A glutamate juts from a helix of our target, a CopG-family ribbon-helix-helix protein from Flavobacterium, placing a negative charge beside a patch of leucine, isoleucine and valine. Our binder is a nanobody modelled against this surface. All the structures and binding effects we discuss are computed, and none is measured.

The target's sequence is: MKTVILNVRVSEETRDALIEESSNKGISISENIRAILSNHIKEDIDEENTDFSAFANGFYNSNEFLYLITWIYDKKGQPQDNSEKHILIELKNILLRVIKDNALPKHLIEEFENVLVDLIRVINQYNPGNNQFKFCKLFENESFDYSGFSAHIASKGSITRIYI

The starting nanobody is: QVQLQESGGGLVQPGGSLRLSCAASGSISSLILVGWYRQPPGKQREWVATILSSGSLFYADSVKGRFAISRDNAKNTVYLQMNDLKPEDTAVYYCNALDPDTDSWGQGTQVTVSS

Structure prediction before any mutation:
Amino acid sequence: MKTVILNVRVSEETRDALIEESSNKGISISENIRAILSNHIKEDIDEENTDFSAFANGFYNSNEFLYLITWIYDKKGQPQDNSEKHILIELKNILLRVIKDNALPKHLIEEFENVLVDLIRVINQYNPGNNQFKFCKLFENESFDYSGFSAHIASKGSITRIYI
Amino acid sequence: QVQLQESGGGLVQPGGSLRLSCAASGSISSLILVGWYRQPPGKQREWVATILSSGSLFYADSVKGRFAISRDNAKNTVYLQMNDLKPEDTAVYYCNALDPDTDSWGQGTQVTVSS
């Protein structure tokens, strides 16, 4: 394999921490940096294979997924909903796809399951202009984990940025 | 296409119990969810309980603590155990199986709670 040289600027604090850590391990700073980078990439690849295969298909960047996420965040703290029934059915179909693909981490899939059940309830008891959702109520058990999902998206970069 | 058949309905006195079954023509383990709904006389159909393929369970507030939904994947059957039945539980009970390509309903089973 061909190798390359990467040049990066680091703080003196980071450099000194790497020197100390390398000395404690009994290896060179270069060996330690290579091990840290290799281990980080290996962990991301192992955990990310399921996530990346879904995102490689573009679903995470799709207008469909963005529409769902925008709606979930628009509902944050706003349990009343004036949507027409066909809009709610469209959102249900997107949710079914998210759950069936099962490409997100399990704890996020469980959050989407909670939204799906609440959405199906509202669709089957549809009250024009006055639907009440439960998943979006703030500070309640069983509510969607808005902070956890936002943290997950931030850890993946800004590809699917949601303005809240 | 998954076909669903409900059974186990009947006449029962208040405080009694019934167990409804929803038998599927195909594997239910591949479906996202199976739900129970009911339509009381002269009223709109309402949601009762849902079991997801993950095993997660959800109940309407009106039945929590009295009804229990469960699944037997080997028999392709979903159950609704109904305890402490009340006259307001009188309805036709339907099961529904849901997946991206499937939205199947059974024909319903009558439950009547009367003294």

Numbering is sequential along each chain, with no antibody scheme. The binder's CDR2 loop faces that glutamate, Glu113, while CDR1 and CDR3 meet the target's Leu96 and Lys100. The starting design is our first running best.

Which label suits Ile32→Leu in CDR1: beneficial, detrimental or neutral? Neutral, by prediction, so isoleucine stays. It rests against the target's Leu96, Ile99 and Lys100. Leucine, the same size but differently branched, lets go of the lysine and keeps the hydrophobic partners, which may be enough.

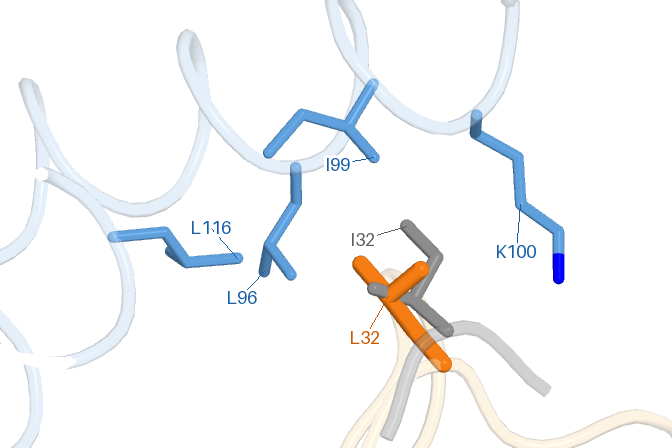
Ile32→Leu, with the old side chain gray, the new one orange, and target Leu96, Ile99, Lys100 and Leu116 blue. Throughout, dashed lines are the polar contacts of just the one model drawn; only those that persist from model to model count as bonds in the text.

Can you tell me whether Ile32→Val damages the interface? No, it likely benefits binding in the model, and this mutant becomes the running best. Valine is a carbon smaller yet still reaches the target's Leu96, Ile99 and Lys100. Some framework contacts with the target's Asn124 and Gln125 even disappear, so the contacts do not explain the gain.

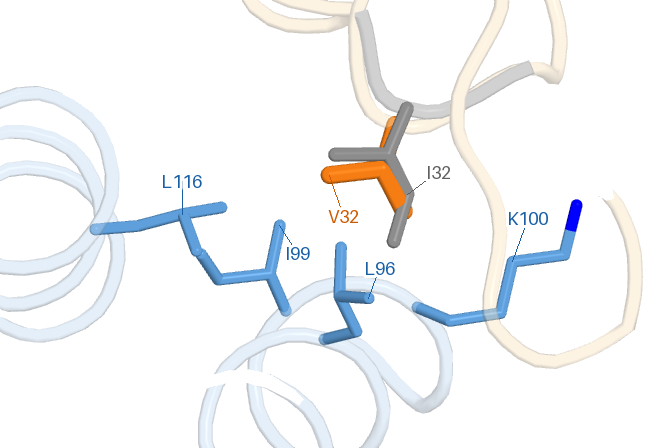
Ile32→Val beside target Leu96, Ile99, Lys100 and Leu116.

Briefly, what does Phe58→Val in CDR2 do to binding? It has no clear predicted effect, and we keep phenylalanine. The ring lies against the target's Asn114 and Val117, whereas valine touches only Val117. Valine seems adequate here, although neighbouring hydrogen bonds to the target's Glu113 also rearrange.

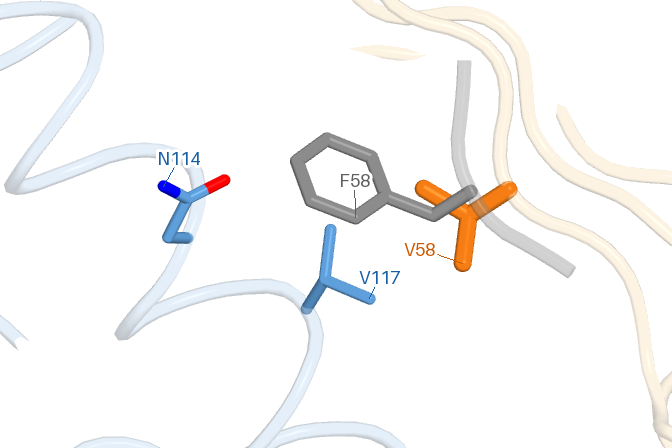
Phe58→Val with target Asn114 and Val117.

If Ser56→Arg were the only difference from the running best, would binding remain the same? No, it is predicted to increase greatly, and we carry arginine forward. This CDR2 serine offers just a hydrogen bond to the target's Glu113. Arginine makes a salt bridge there, lies along Glu110, and hydrogen-bonds to the Glu110 backbone and to Asn114. A long, positive side chain appears well matched to this acidic stretch of helix.

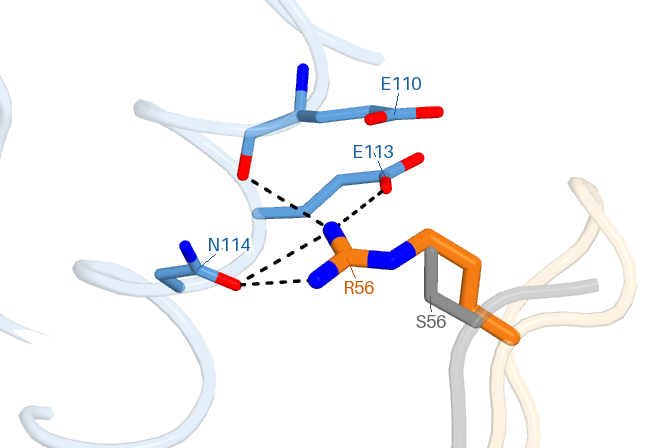
Ser56→Arg with target Glu110, Glu113 and Asn114.

Does pairing Ser30→Asn with Arg56→Gly sacrifice binding strength? Yes, much predicted strength is lost, and we take neither. In CDR1, Asn30 preserves the backbone hydrogen bond to the target's Lys100, but Gly56 has no side chain to engage Glu110, Glu113 or Asn114. That loss is the likelier cause, though this mutant cannot separate the mutations.

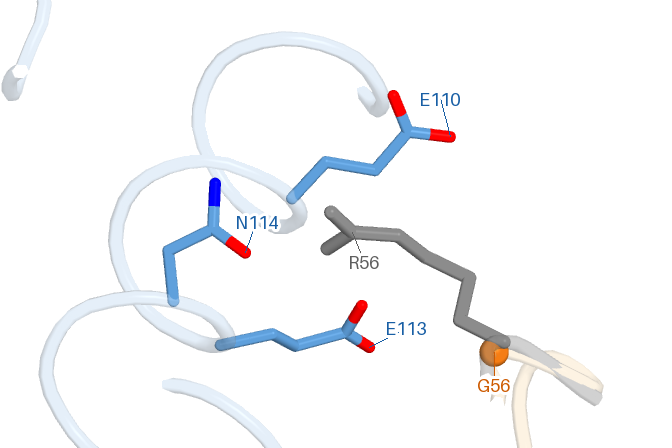
Arg56→Gly facing target Glu110, Glu113 and Asn114.

Would you call Ser54→Gly beneficial, detrimental or neutral? The computed answer is neutral, and serine stays. Glycine gives up this CDR2 position's hydrogen bond to the target's Glu113. Perhaps that bond is dispensable while the binder's Arg56 holds the same glutamate.

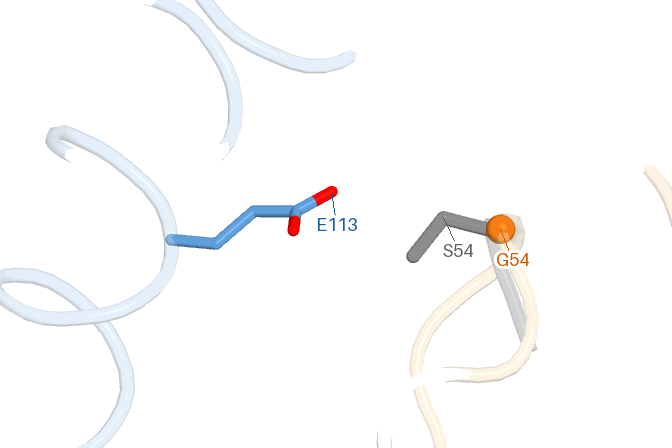
Ser54→Gly near target Glu113.

Does Arg56→His damage the interface? Yes, predicted binding suffers, so we keep arginine. Histidine still touches the target's Glu110 and hydrogen-bonds to it and to Glu113, but the salt bridge and the bond to Asn114 are gone. Being shorter and mostly uncharged, it probably replaces only part of what arginine supplies.

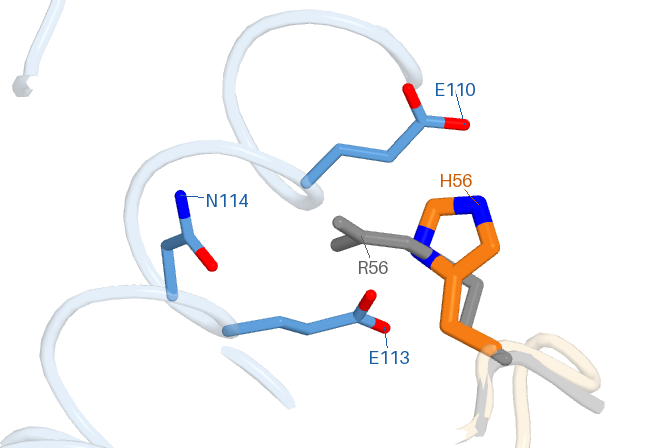
Arg56→His with target Glu110, Glu113 and Asn114.

How do Phe58→Trp and Pro100→Ile together affect binding? Hardly at all in the model, so neither is kept. Tryptophan retains the target's Val117 and adds contact with Asn114 and a hydrogen bond to Glu142. In CDR3, isoleucine meets the target's Leu96, Arg97 and Lys100, as proline does. Other contacts come and go, possibly cancelling out.

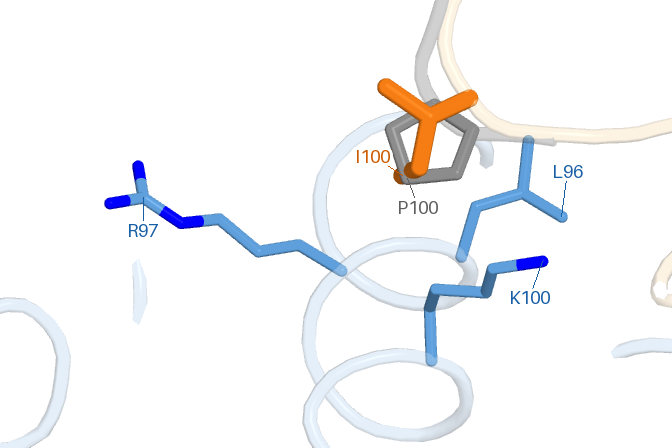
Pro100→Ile with target Leu96, Arg97 and Lys100.

With Arg56→Glu as the sole change, would binding stay the same? No, it is predicted to fall sharply, and arginine stays. The salt bridge gives way to a negative charge close to the target's Glu110 and Glu113. Repulsion is the natural inference, and a preference for positive charge also fits arginine's advantage over serine, glycine and histidine.

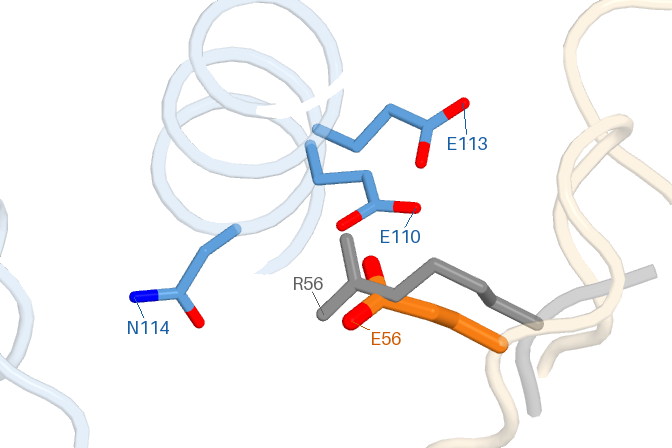
Arg56→Glu with target Glu110, Glu113 and Asn114.

Does combining Leu52→Phe with Ser54→Asn cost binding strength? No, predicted strength improves, and both CDR2 mutations join the running best. Leucine touches only the target's Glu113, while phenylalanine also reaches Leu116 and Val117. Asparagine maintains serine's hydrogen bond to Glu113. Fuller coverage of the hydrophobic patch is a plausible reason, but we cannot credit either mutation alone.

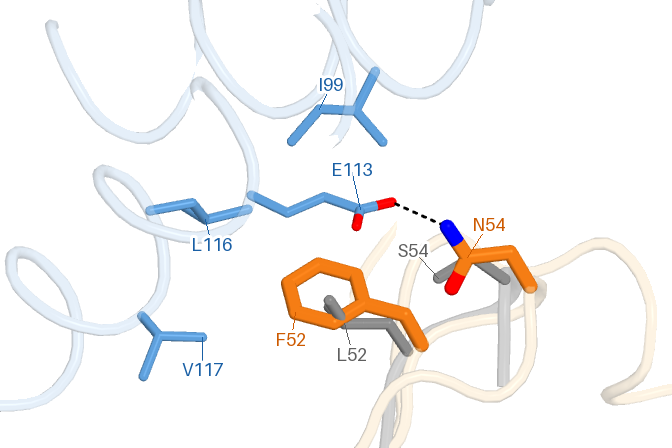
Leu52→Phe and Ser54→Asn with target Ile99, Glu113, Leu116 and Val117.

Is Phe52→Glu with Phe58→Trp beneficial, detrimental or neutral? Strongly detrimental, by prediction, and we drop both. The model cannot place this mutant reliably, so we have no new contacts to read. Since Trp58 is tolerated in an earlier pairing, suspicion falls on Glu52, which trades a ring against the target's Leu116 and Val117 for a negative charge near Glu113.

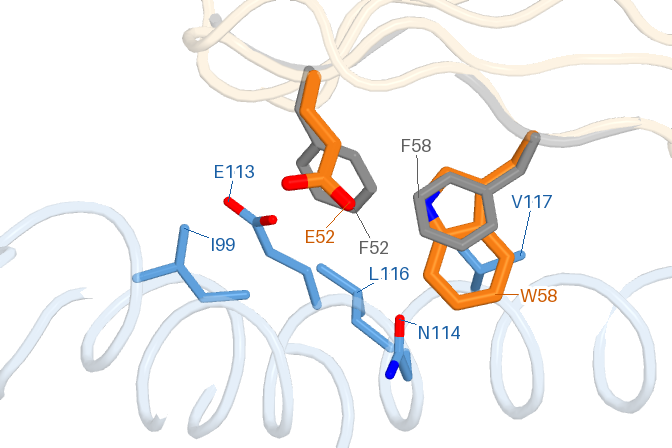
Phe52→Glu and Phe58→Trp, overlaid on the earlier design's pose, with target Ile99, Glu113, Asn114, Leu116 and Val117.

Would you expect Asn54→Arg to harm the interface? Modelled binding likely holds, and asparagine stays. Arginine leaves the target's Glu113 to hydrogen-bond with Asn102 and lean on Ile109, apparently an even trade. An arginine near a glutamate does not guarantee a salt bridge.

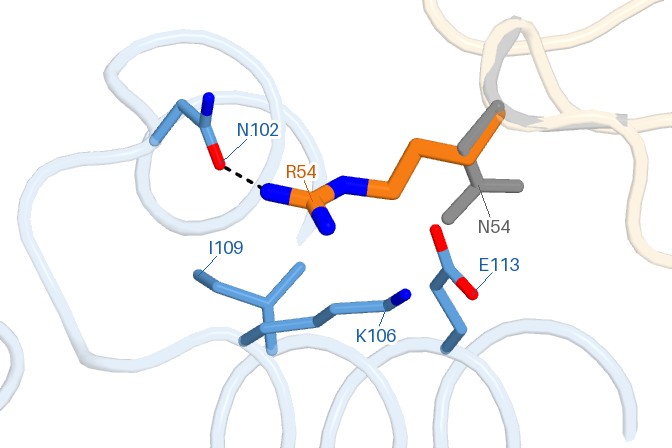
Asn54→Arg with target Asn102, Lys106, Ile109 and Glu113.

Quickly, what does Leu31→Phe mean for binding? No appreciable predicted change, so leucine remains. This CDR1 leucine only grazes the target's Lys100, and phenylalanine finds no lasting partner, so the extra bulk presumably goes unused.

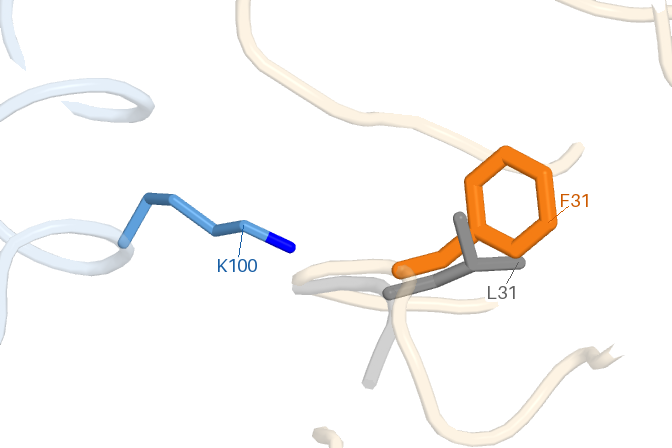
Leu31→Phe near target Lys100.

If we change only Ser53→Gly, does binding remain the same? Yes, about the same by computation, and we retain serine. Neither residue touches the target consistently, which suggests this CDR2 side chain contributes little.

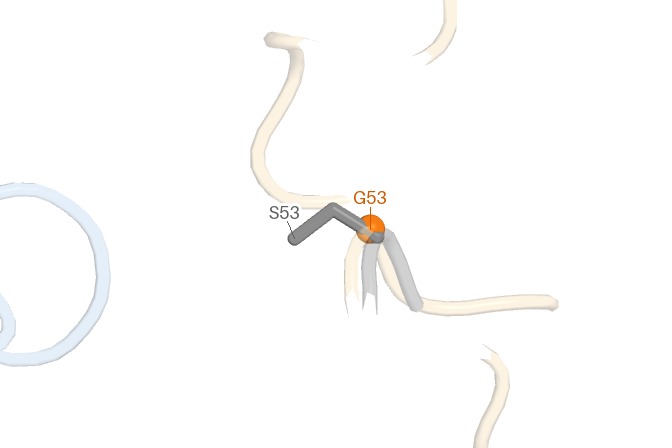
Ser53→Gly, with no target residue close enough to draw.

Does Ser30→Glu give up binding strength? No, predicted strength is preserved, and the running best stands. Both residues make the backbone hydrogen bond to the target's Lys100, and glutamate adds no salt bridge. The side chain seems to matter little here.

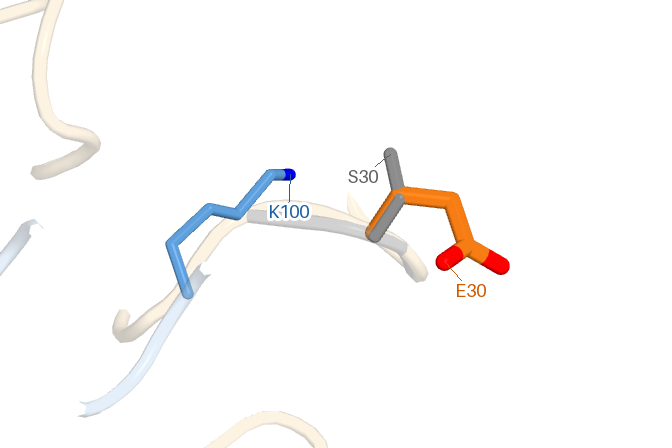
Ser30→Glu beside target Lys100.

How would you label Leu31→Ile with Phe58→Leu: beneficial, detrimental or neutral? Detrimental, the model says, so we take neither. Position 31 still brushes the target's Lys100, and position 58 still meets Val117. Framework contacts with the target's Ile120, Asn124 and Gln125 are lost, perhaps through a shift in seating, but the local contacts explain little and neither mutation can be singled out.

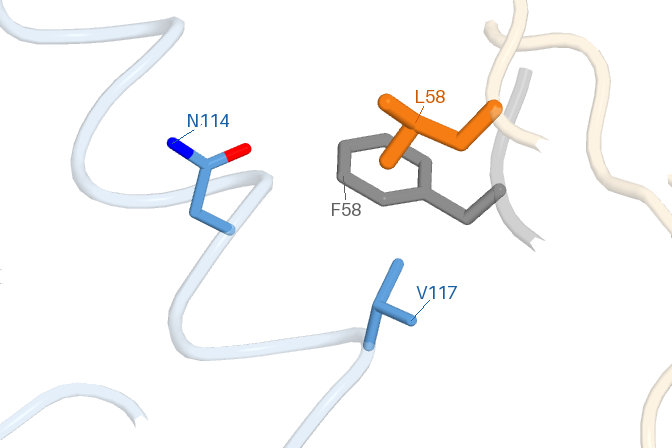
Phe58→Leu with target Asn114 and Val117.

Can you say whether Ser30→Asp with Val32→Thr damages the interface? No damage is predicted, but no gain either, so the running best stays. Aspartate keeps the backbone bond to the target's Lys100. Threonine loses valine's contact with that lysine but holds Leu96 and Ile99, perhaps because the two side chains share a shape. The binder's Lys64 also gains a salt bridge to the target's Glu142.

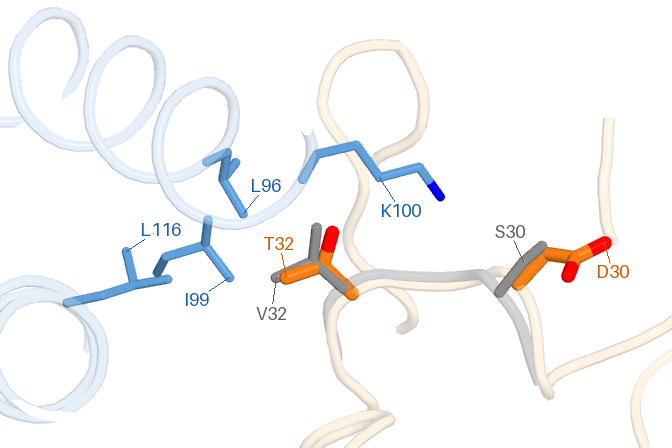
Val32→Thr and Ser30→Asp with target Leu96, Ile99, Lys100 and Leu116.

Our overall best carries Ile32→Val, Leu52→Phe, Ser54→Asn and Ser56→Arg. It is predicted to bind far better than the start, with a confidently modelled interface.

Its sequence is: QVQLQESGGGLVQPGGSLRLSCAASGSISSLVLVGWYRQPPGKQREWVATIFSNGRLFYADSVKGRFAISRDNAKNTVYLQMNDLKPEDTAVYYCNALDPDTDSWGQGTQVTVSS

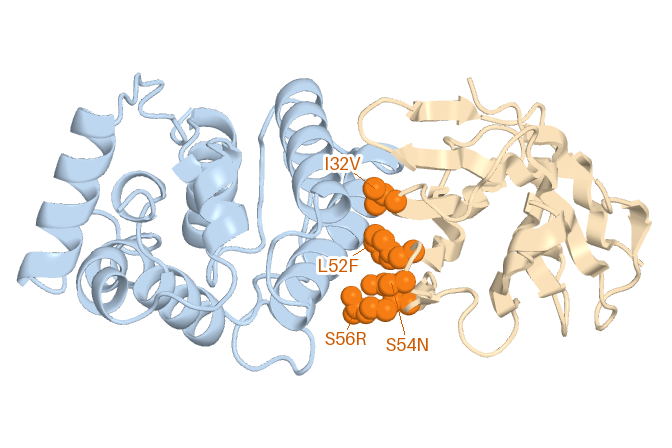
The final complex, with the target pale blue, the binder pale orange, and side chains that differ from the start as orange spheres.

So what does this target want from a binder? Above all, the predictions favor arginine at position 56, long and positive, against the target's Glu110, Glu113 and Asn114. They favor an aromatic Phe52 over the target's Leu116 and Val117, tested together with a polar Asn54, and a compact valine at position 32 against Leu96, Ile99 and Lys100. Around these, the binder's Leu33, Tyr37, Trp47, Phe58 and Leu98 cover the hydrophobic patch, while its Asp61, Asp99 and Asp103 pair with target lysines. Positions 30, 31, 53 and 54 tolerate the single mutations tried. The predictions argue against replacing Arg56 with a short or acidic residue, against combining Ile31 with Leu58, and probably against negative charge at position 52.